The antibody Fv followed here covers two short helices of the bacterial thiamine biosynthesis protein ThiS and a loop between them. Structures and changes in binding are all predicted, not measured.

Target: MHITINDSPLELTEDVSLFDVLTRLNHPVQGVAVAVNHTIVPKTAWQTHQLHHGDSVLIFQAIAGG

Starting design: VH: QVHLVQSGAEVKKPGASVKVSCKASGYTFTDDEMHWVRQAPGQRLEWMGWILLEEGFTRYSQKFQDRVTITRDTSASTAYMELSSLRSEDTAVYYCALTIYYNGKIAATIWGQGTMVTVSS VL: DIVMTQSPDSLAVSLGERATINCKSSQNLYYFLNGNNYLAWYQQKPGQPPKLLFYWASTRASGVPDRFSGSGSGTDFTLTISSLQAEDVAVYYCHQSGFLPYTFGGGTKVEIK

Co-folded model of the target and the binder:
């Protein structure tokens, strides 16, 4: 499975959730927002949101409380 | 003002489990990290995992992933670390450590007093 | 696992003199997505939990005296105490949180000469 994260390619050997990818990268989880294919995935859905081949993941910093 | 108080020392036999508690006072659980770190006598520190206190998400050291479970009880302001299938090499002081974030930066780091766990036959 | 190698293992320094502690990581700790080096320094005194001194290599934690400084990037990092005080006698650990599992160095014991 092939995805992009902030326009950088990432190759995955199995089906994974968004949180699994963030954990593989050891990406910080505080104050972070994530979009998949231009749609925000709320933090409560990170563990259940499954990624598919060709998905575009955008990770960016969100201000606390906003 | 934020304090972490851990449960008392434990003596266990090989094969048993231990569950260490870590109660926070002066702090309401938020999107901050509670880490668990151990230190065997005379040895370096060893990271075991963390939990996001609000969401309950965990990241574990692969070394411990089959034997460790980190949880929290938001209503009791308490985090827990349970280590199963204990061996003599698990004898160590176990610490909880809270990392409080503000605007993506570390605002404070607070450590519990440590809990001695001794595994002996 | 990422190996964190500290040098020296122990260091004796006269009061008011400079103490320098080095830490090497077996992998580059620079995280390209946010530009931070995931290297921290801890101080641990006997019978006490560790105390955070620096994170992101050079960012000072709250309450850490100005005589402490953290520097370096990538794989090579340094903690410096510009003028050693009696209360600085401790074991110092570097710590990486760039890759799971997070790992600590072997420690550097700092003593008064």
């Amino acid at each position: 499975m092939h995805i992009t994260i902030n326009d950088s390619p990432l190759e995955l050997t199995e089906d994974v959730s968004l949180f699994d990818v963030l954990t593989r990268l050891n990406h910080p989880v505080q104050g972070v927002a994530v979009a998949v294919n231009h749609t925000i995935v709320p933090k409560t859905a990170w563990q259940t949101h499954q990624l598919h081949h060709g998905d575009s993941v955008l990770i960016f910093q969100a201000i606390a409380g906003g | 003002q934020v304090h972490l108080v851990q449960s008392g020392a434990e003596v266990k036999k090989p094969g048993a489990s231990v569950k260490v508690s870590c109660k926070a006072s002066g702090y309401t659980f938020t999107d901050d990290e509670m880490h668990w770190v151990r230190q065997a006598p005379g040895q370096r520190l060893e990271w075991m995992g963390w939990i996001l206190l609000e969401e309950g998400f965990t990241r574990y050291s692969q070394k411990f992933q089959d034997r460790v479970t980190i949880t929290r009880d938001t209503s009791a302001s308490t985090a827990y670390m349970e280590l199963s299938s204990l061996r003599s090499e698990d004898t160590a002081v176990y610490y909880c450590a809270l990392t409080i974030y503000y605007n993506g930066k570390i605002a404070a780091t607070i450590w519990g007093q440590g809990t001695m766990v001794t595994v002996s036959s | 696992d990422i190996v964190m190698t500290q040098s020296p293992d122990s260091l004796a320094v006269s009061l008011g003199e400079r103490a320098t502690i080095n830490c090497k990581s077996s992998q580059n700790l620079y995280y390209f997505l946010n530009g931070n080096n995931y290297l921290a320094w801890y101080q641990q005194k006997p019978g006490q939990p560790p105390k955070l001194l620096f994170y992101w290599a050079s960012t000072r934690a709250s309450g850490v005296p100005d005589r402490f400084s953290g520097s370096g990037s990538g794989t090579d990092f340094t903690l410096t105490i510009s003028s050693l005080q009696a209360e600085d006698v401790a074991v110092y650990y570097c710590h990486q949180s760039g890759f799971l599992p997070y790992t600590f160095g072997g420690g550097t014991k700092v003593e008064i000469k």

Numbering runs sequentially along each chain. At the start, heavy R59 and light CDR-L3 converge on target N26, while heavy W50 and L52 rest against target V29. Heavy F57 lies across both helices, and heavy D31 forms a salt bridge with target K43. Each variant is built on and compared with the incumbent, the best design so far.

What does heavy E55Y+T58I+N103Y do to predicted affinity?

Result: It raises it, and this variant becomes the incumbent. In CDR-H2, heavy Y55 keeps the contact with target K43 and adds T44, while position 58 still only grazes target F19. In CDR-H3, heavy N103 merely brushed target A64, whereas tyrosine lies against G65 and G66. The broad rings may cover more surface, but this variant cannot apportion the credit.

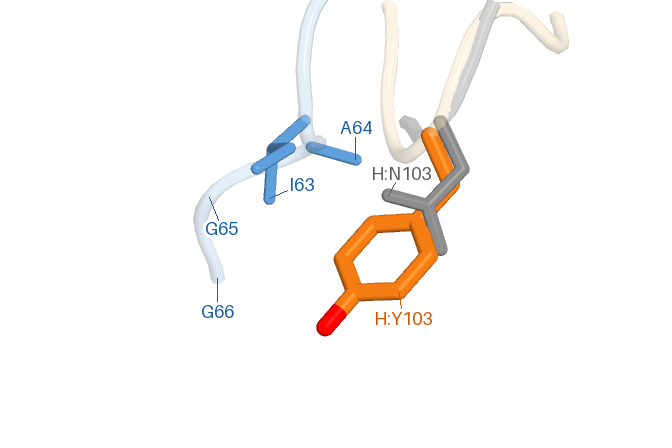
Heavy N103Y near target I63 to G66, with the old side chain gray, the new one orange and the target blue. Here and below, any dashes link polar atoms that lie close in one sampled model; a bond that most other predictions lack is treated as absent in the text.

If we make heavy Y55Q+I58Y, do we lose predicted affinity?

Result: Yes, it falls sharply. The variant cannot be placed reliably on the target, so its contacts are unknown. It removes the ring beside target K43 and T44 and adds bulk at position 58, and either could matter.

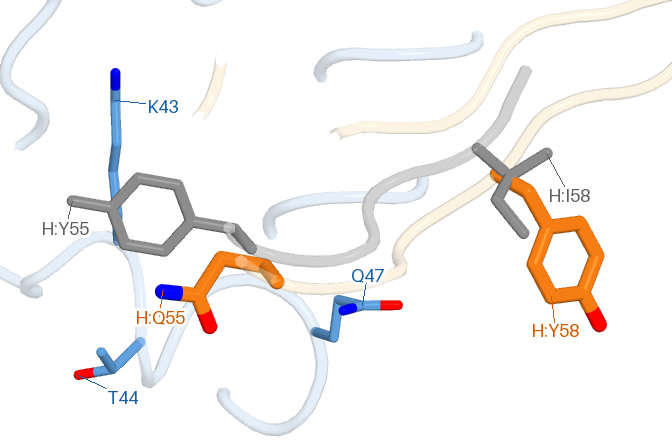
Heavy Y55Q+I58Y, laid onto the earlier pose, with target K43, T44 and Q47.

Does modelled binding get worse or better with heavy I58D?

Result: Much worse, most likely, with no dependable pose. Isoleucine hardly reaches target F19, so contacts do not explain this. A charge here may unsettle CDR-H2 itself.

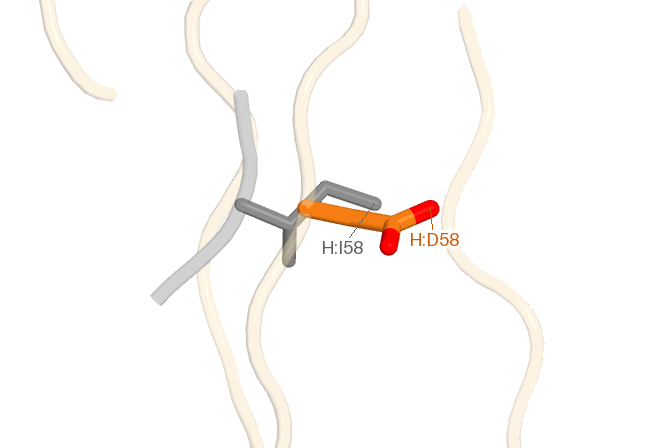
Heavy I58D, with no target residue close enough to be drawn.

What does heavy G104D do to expected affinity?

Result: It raises it, and the mutation joins the incumbent. Glycine made no lasting contact, but aspartate reaches Q61 on a target strand, a plausible polar partner. The gain comes even though heavy Y103 leaves target G65 and G66, now resting on I63, and light L100 loses target T23.

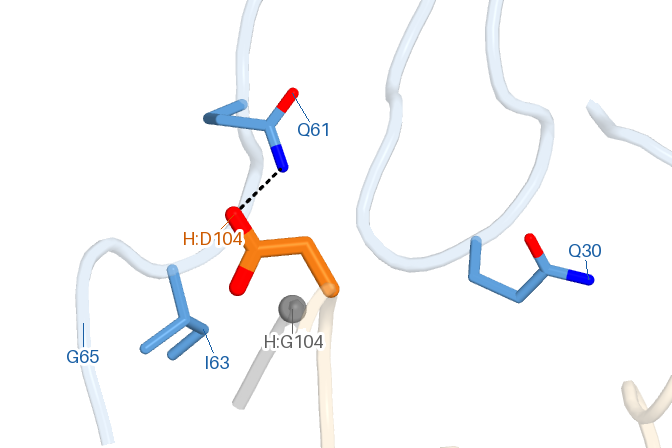
Heavy G104D with target Q30, Q61, I63 and G65.

Do we lose predicted affinity with light L33Q+S97N?

Result: Yes, a great deal. Light Q33 trades leucine's packing against target N6 and H27 for a hydrogen bond to N6. Light N97 loses the backbone hydrogen bond that serine made to target N26. A new contact between light Y38 and target P28 evidently does not compensate.

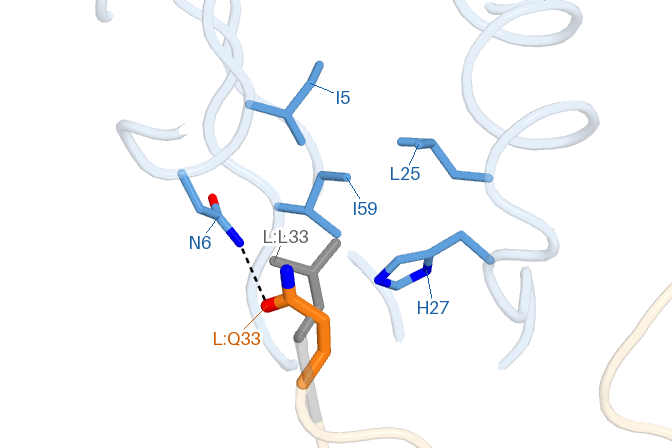
Light L33Q with target N6, L25, H27 and I59.

Is computed binding worse or better with heavy Y55R plus light Y38W?

Result: Far worse, most likely, and the placement is uncertain. Arginine brings positive charge near target K43, while tryptophan enlarges a residue that only skimmed target P28. Repulsion or crowding could be responsible.

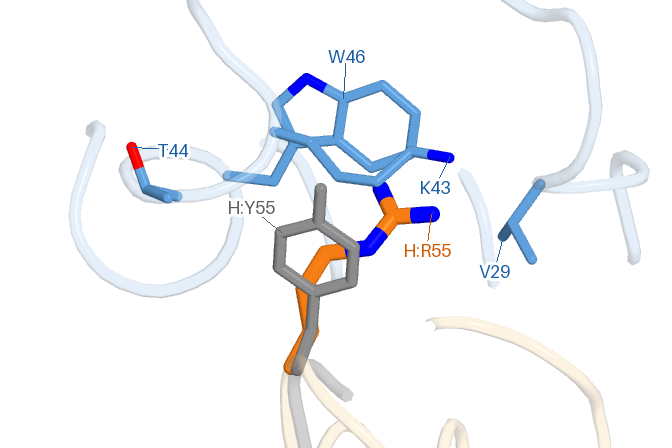
Heavy Y55R, laid onto the earlier pose, with target V29, K43, T44 and W46.

How does heavy Y103N plus light Y31S affect predicted affinity?

Result: It lowers it greatly. Heavy Y103 lay against target I63, while light Y31 hydrogen-bonded to target H27 and covered H27 and P28. Neither small replacement keeps a stable contact, and light L33 also slips off target N6.

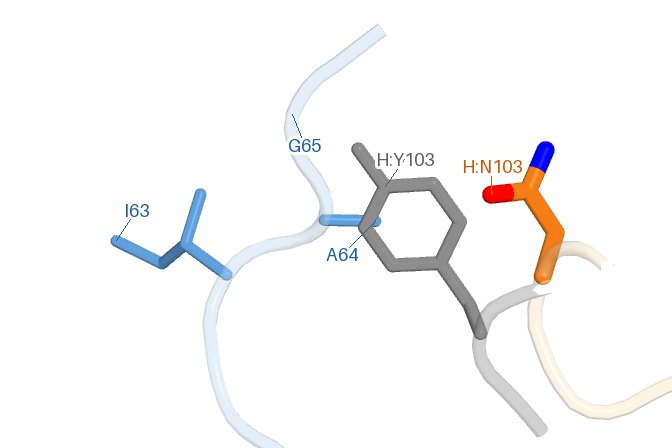
Heavy Y103N with target I63, A64 and G65.

If we make heavy Y55N, does expected affinity drop?

Result: No, it is roughly kept, and the incumbent stays. Asparagine only grazes target K43, where tyrosine covered K43 and T44. Elsewhere, heavy E33 loses target Q30 and light Y38 gains target P28. The ring at position 55 appears dispensable.

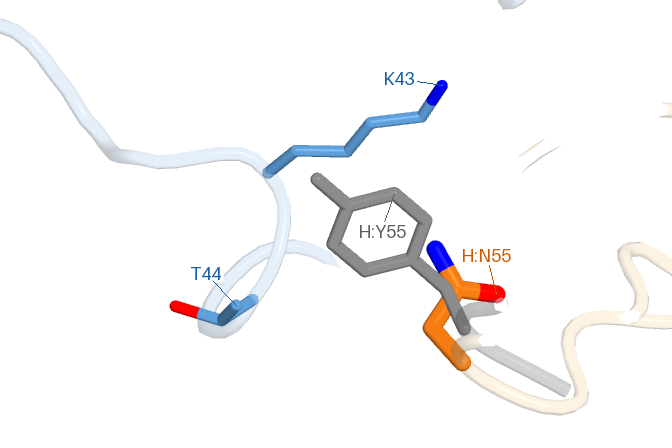
Heavy Y55N with target K43 and T44.

Does modelled binding worsen or improve with heavy L52V plus light Y102W?

Result: It most likely worsens severely, and no reliable pose emerges. Valine shortens a hydrophobic side chain that met target V29. Tryptophan removes the hydroxyl of a tyrosine that both touched and hydrogen-bonded to target N26. Their effects cannot be separated.

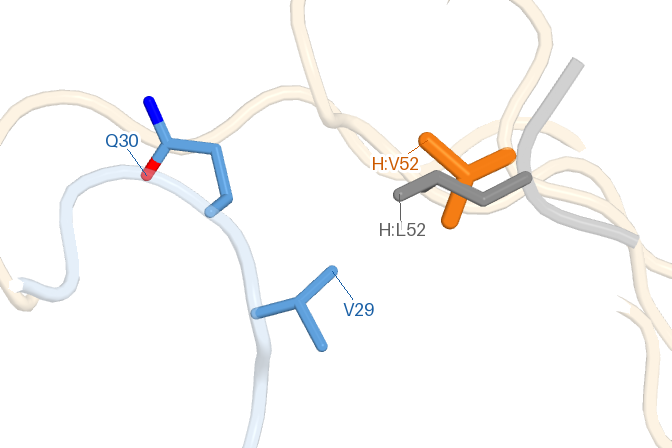
Heavy L52V with target V29 and Q30.

What does light L100Y do to computed affinity?

Result: It lowers it steeply. Leucine simply rested against target N26, and tyrosine adds a hydrogen bond there and a contact with T23. However, heavy R59, while gaining target F19, loses its hydrogen bonds to target N26 and the L22 backbone, and heavy W50 loses target V29. The larger ring seems to disrupt more valuable interactions than it creates.

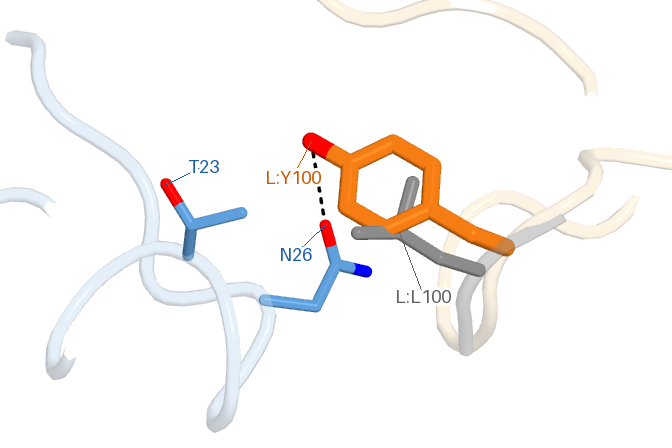
Light L100Y with target T23 and N26.

Do we lose predicted affinity with heavy R59N+D104L plus light S97R?

Result: Yes, heavily, and the pose is unresolved. Heavy R59 hydrogen-bonded to target T23, N26 and the backbones of L22 and H27, a network that asparagine is probably too short to span. The other mutations alter residues meeting target Q61 and N26, so the blame may be shared.

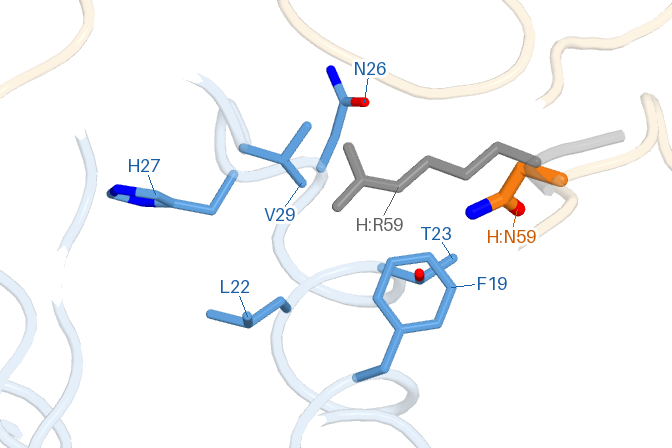
Heavy R59N, laid onto the earlier pose, with target L22, T23, N26 and H27.

Is modelled binding worse or better with heavy Y103N alone?

Result: Worse, most likely. Asparagine gives up the contact with target I63, suggesting that a large ring suits this hydrophobic spot. The drop is smaller than when light Y31S accompanied it, so light Y31 probably contributes too.

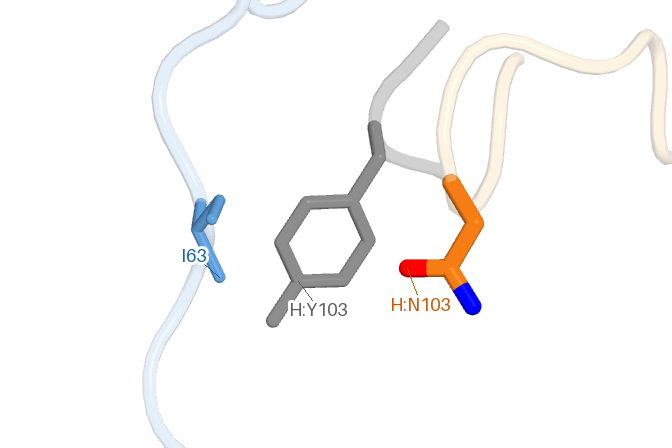
Heavy Y103N with target I63.

What does light L33M do to expected affinity?

Result: It leaves it about unchanged, so leucine stays. Methionine, similarly hydrophobic, keeps the contacts with target N6 and H27 and also reaches I59, with no evident benefit.

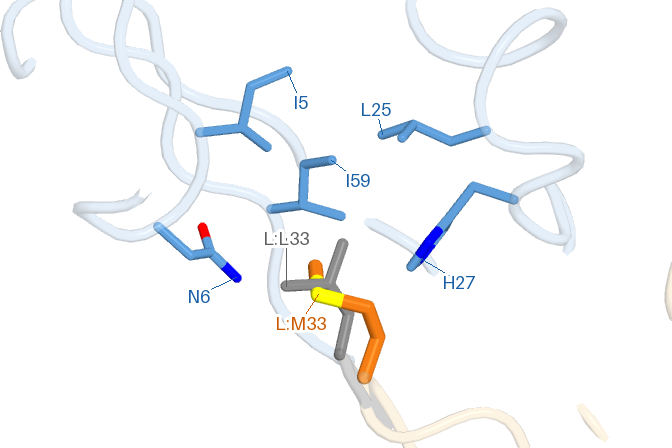
Light L33M with target N6, L25, H27 and I59.

If we make heavy Y55P plus light S97T, does predicted affinity fall?

Result: Yes, sharply. Proline loses target T44 and scarcely meets K43, but the tolerated asparagine did likewise. Light T97 keeps the backbone hydrogen bond to target N26, and light Y38 gains target P28. Contacts explain little here, though proline may strain CDR-H2.

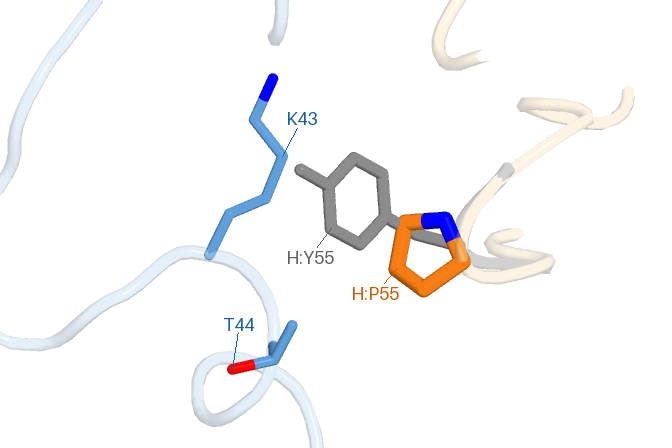
Heavy Y55P with target K43 and T44.

Does computed binding get worse or better with heavy F57Y plus light F32S?

Result: Better, most likely, and both mutations enter the incumbent. Heavy Y57 keeps the ring against target F19, W46 and Q47 and adds hydrogen bonds to the K43 and T44 backbone, presumably through its hydroxyl. Light position 32 goes from brushing target S8 to no stable contact. Among other shifts, heavy W50 gains target F19, heavy E33 loses target Q30 and light L33 loses target N6. The new bonds are a plausible cause, although neither mutation is tested alone.

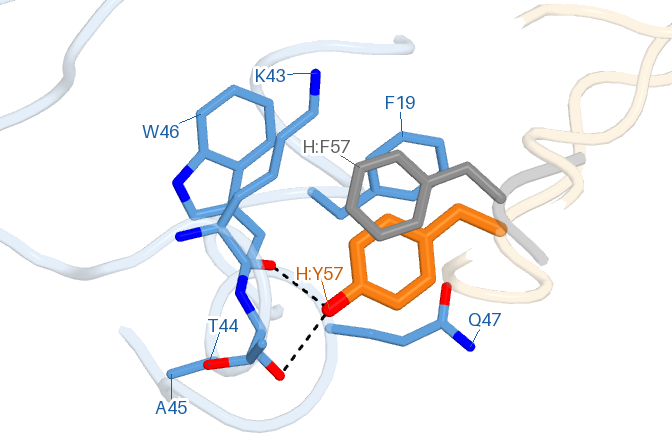
Heavy F57Y with target F19, K43, T44, W46 and Q47.

What does heavy Y57D+I58P+D104A do to predicted affinity?

Result: It lowers it drastically, leaving no trustworthy pose. The variant removes the ring bridging the target helices, constrains the neighbouring backbone with proline, and deletes the carboxylate of heavy D104, which now hydrogen-bonds to target Q61. Any of these could contribute.

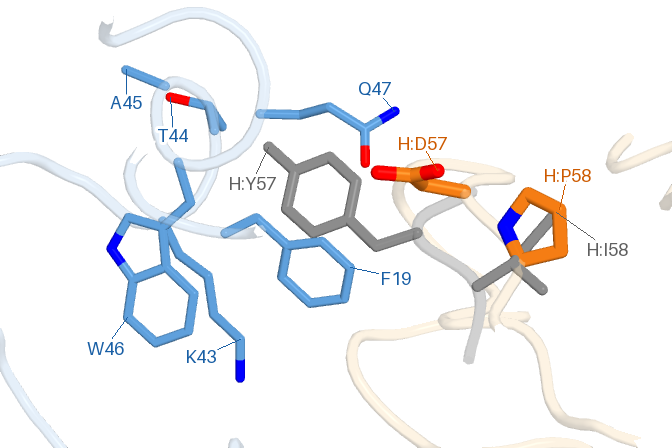
Heavy Y57D+I58P, laid onto the earlier pose, with target F19 and K43 to Q47.

Do we lose expected affinity with heavy W50Y+D104S?

Result: Yes, by a wide margin. Tryptophan covered target F19 and V29, whereas tyrosine only skims V29. Serine loses the hydrogen bond to target Q61 and just brushes it, Q30 and G31. Heavy Y57 also loses target W46, and heavy R59 its hydrogen bond to target N26. Both replacements may be too small.

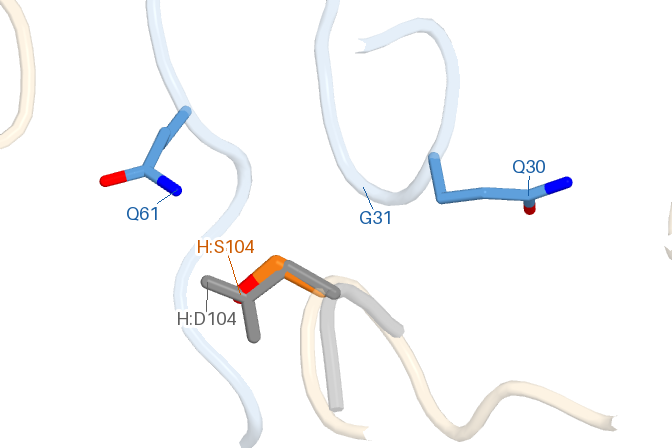
Heavy D104S with target Q30, G31 and Q61.

The best design overall carries heavy E55Y+F57Y+T58I+N103Y+G104D and light F32S. Its interface is modelled with confidence, and it is predicted to bind far better than the start.

Final design: VH: QVHLVQSGAEVKKPGASVKVSCKASGYTFTDDEMHWVRQAPGQRLEWMGWILLEYGYIRYSQKFQDRVTITRDTSASTAYMELSSLRSEDTAVYYCALTIYYYDKIAATIWGQGTMVTVSS VL: DIVMTQSPDSLAVSLGERATINCKSSQNLYYSLNGNNYLAWYQQKPGQPPKLLFYWASTRASGVPDRFSGSGSGTDFTLTISSLQAEDVAVYYCHQSGFLPYTFGGGTKVEIK

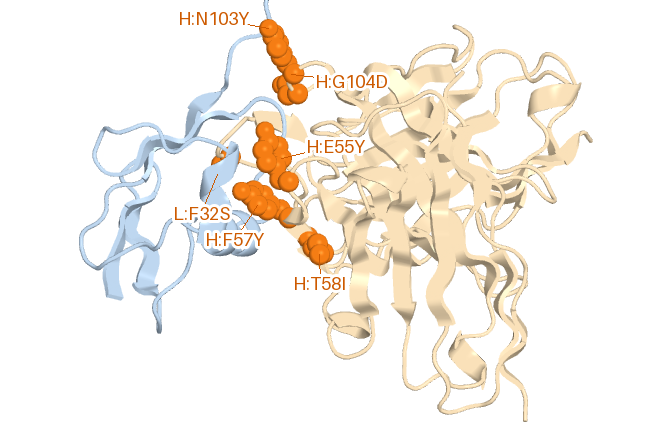
The final complex, with the target pale blue, the binder pale orange and the side chains that differ from the start as orange spheres.

For this target, the predictions favor a hydrogen-bond network around N26, supplied by a long arginine at heavy 59, the backbone of light S97 and G98, and light Y102. They favor hydrophobic cover for target F19 and V29 from heavy W50 and L52, and tyrosines at heavy 57 between the helices and at light 31 against target H27 and P28. Heavy D31 keeps its salt bridge with target K43.

Single mutations give the clearest support to tyrosine at heavy 103, against target I63, and aspartate at heavy 104, facing target Q61. Heavy 55 tolerates tyrosine or asparagine, and light 33 leucine or methionine. The predictions argue against aspartate at heavy 58 and, less certainly, proline in CDR-H2. They also disfavor a bulky ring at light 100, where added contacts come at the expense of the network around target N26.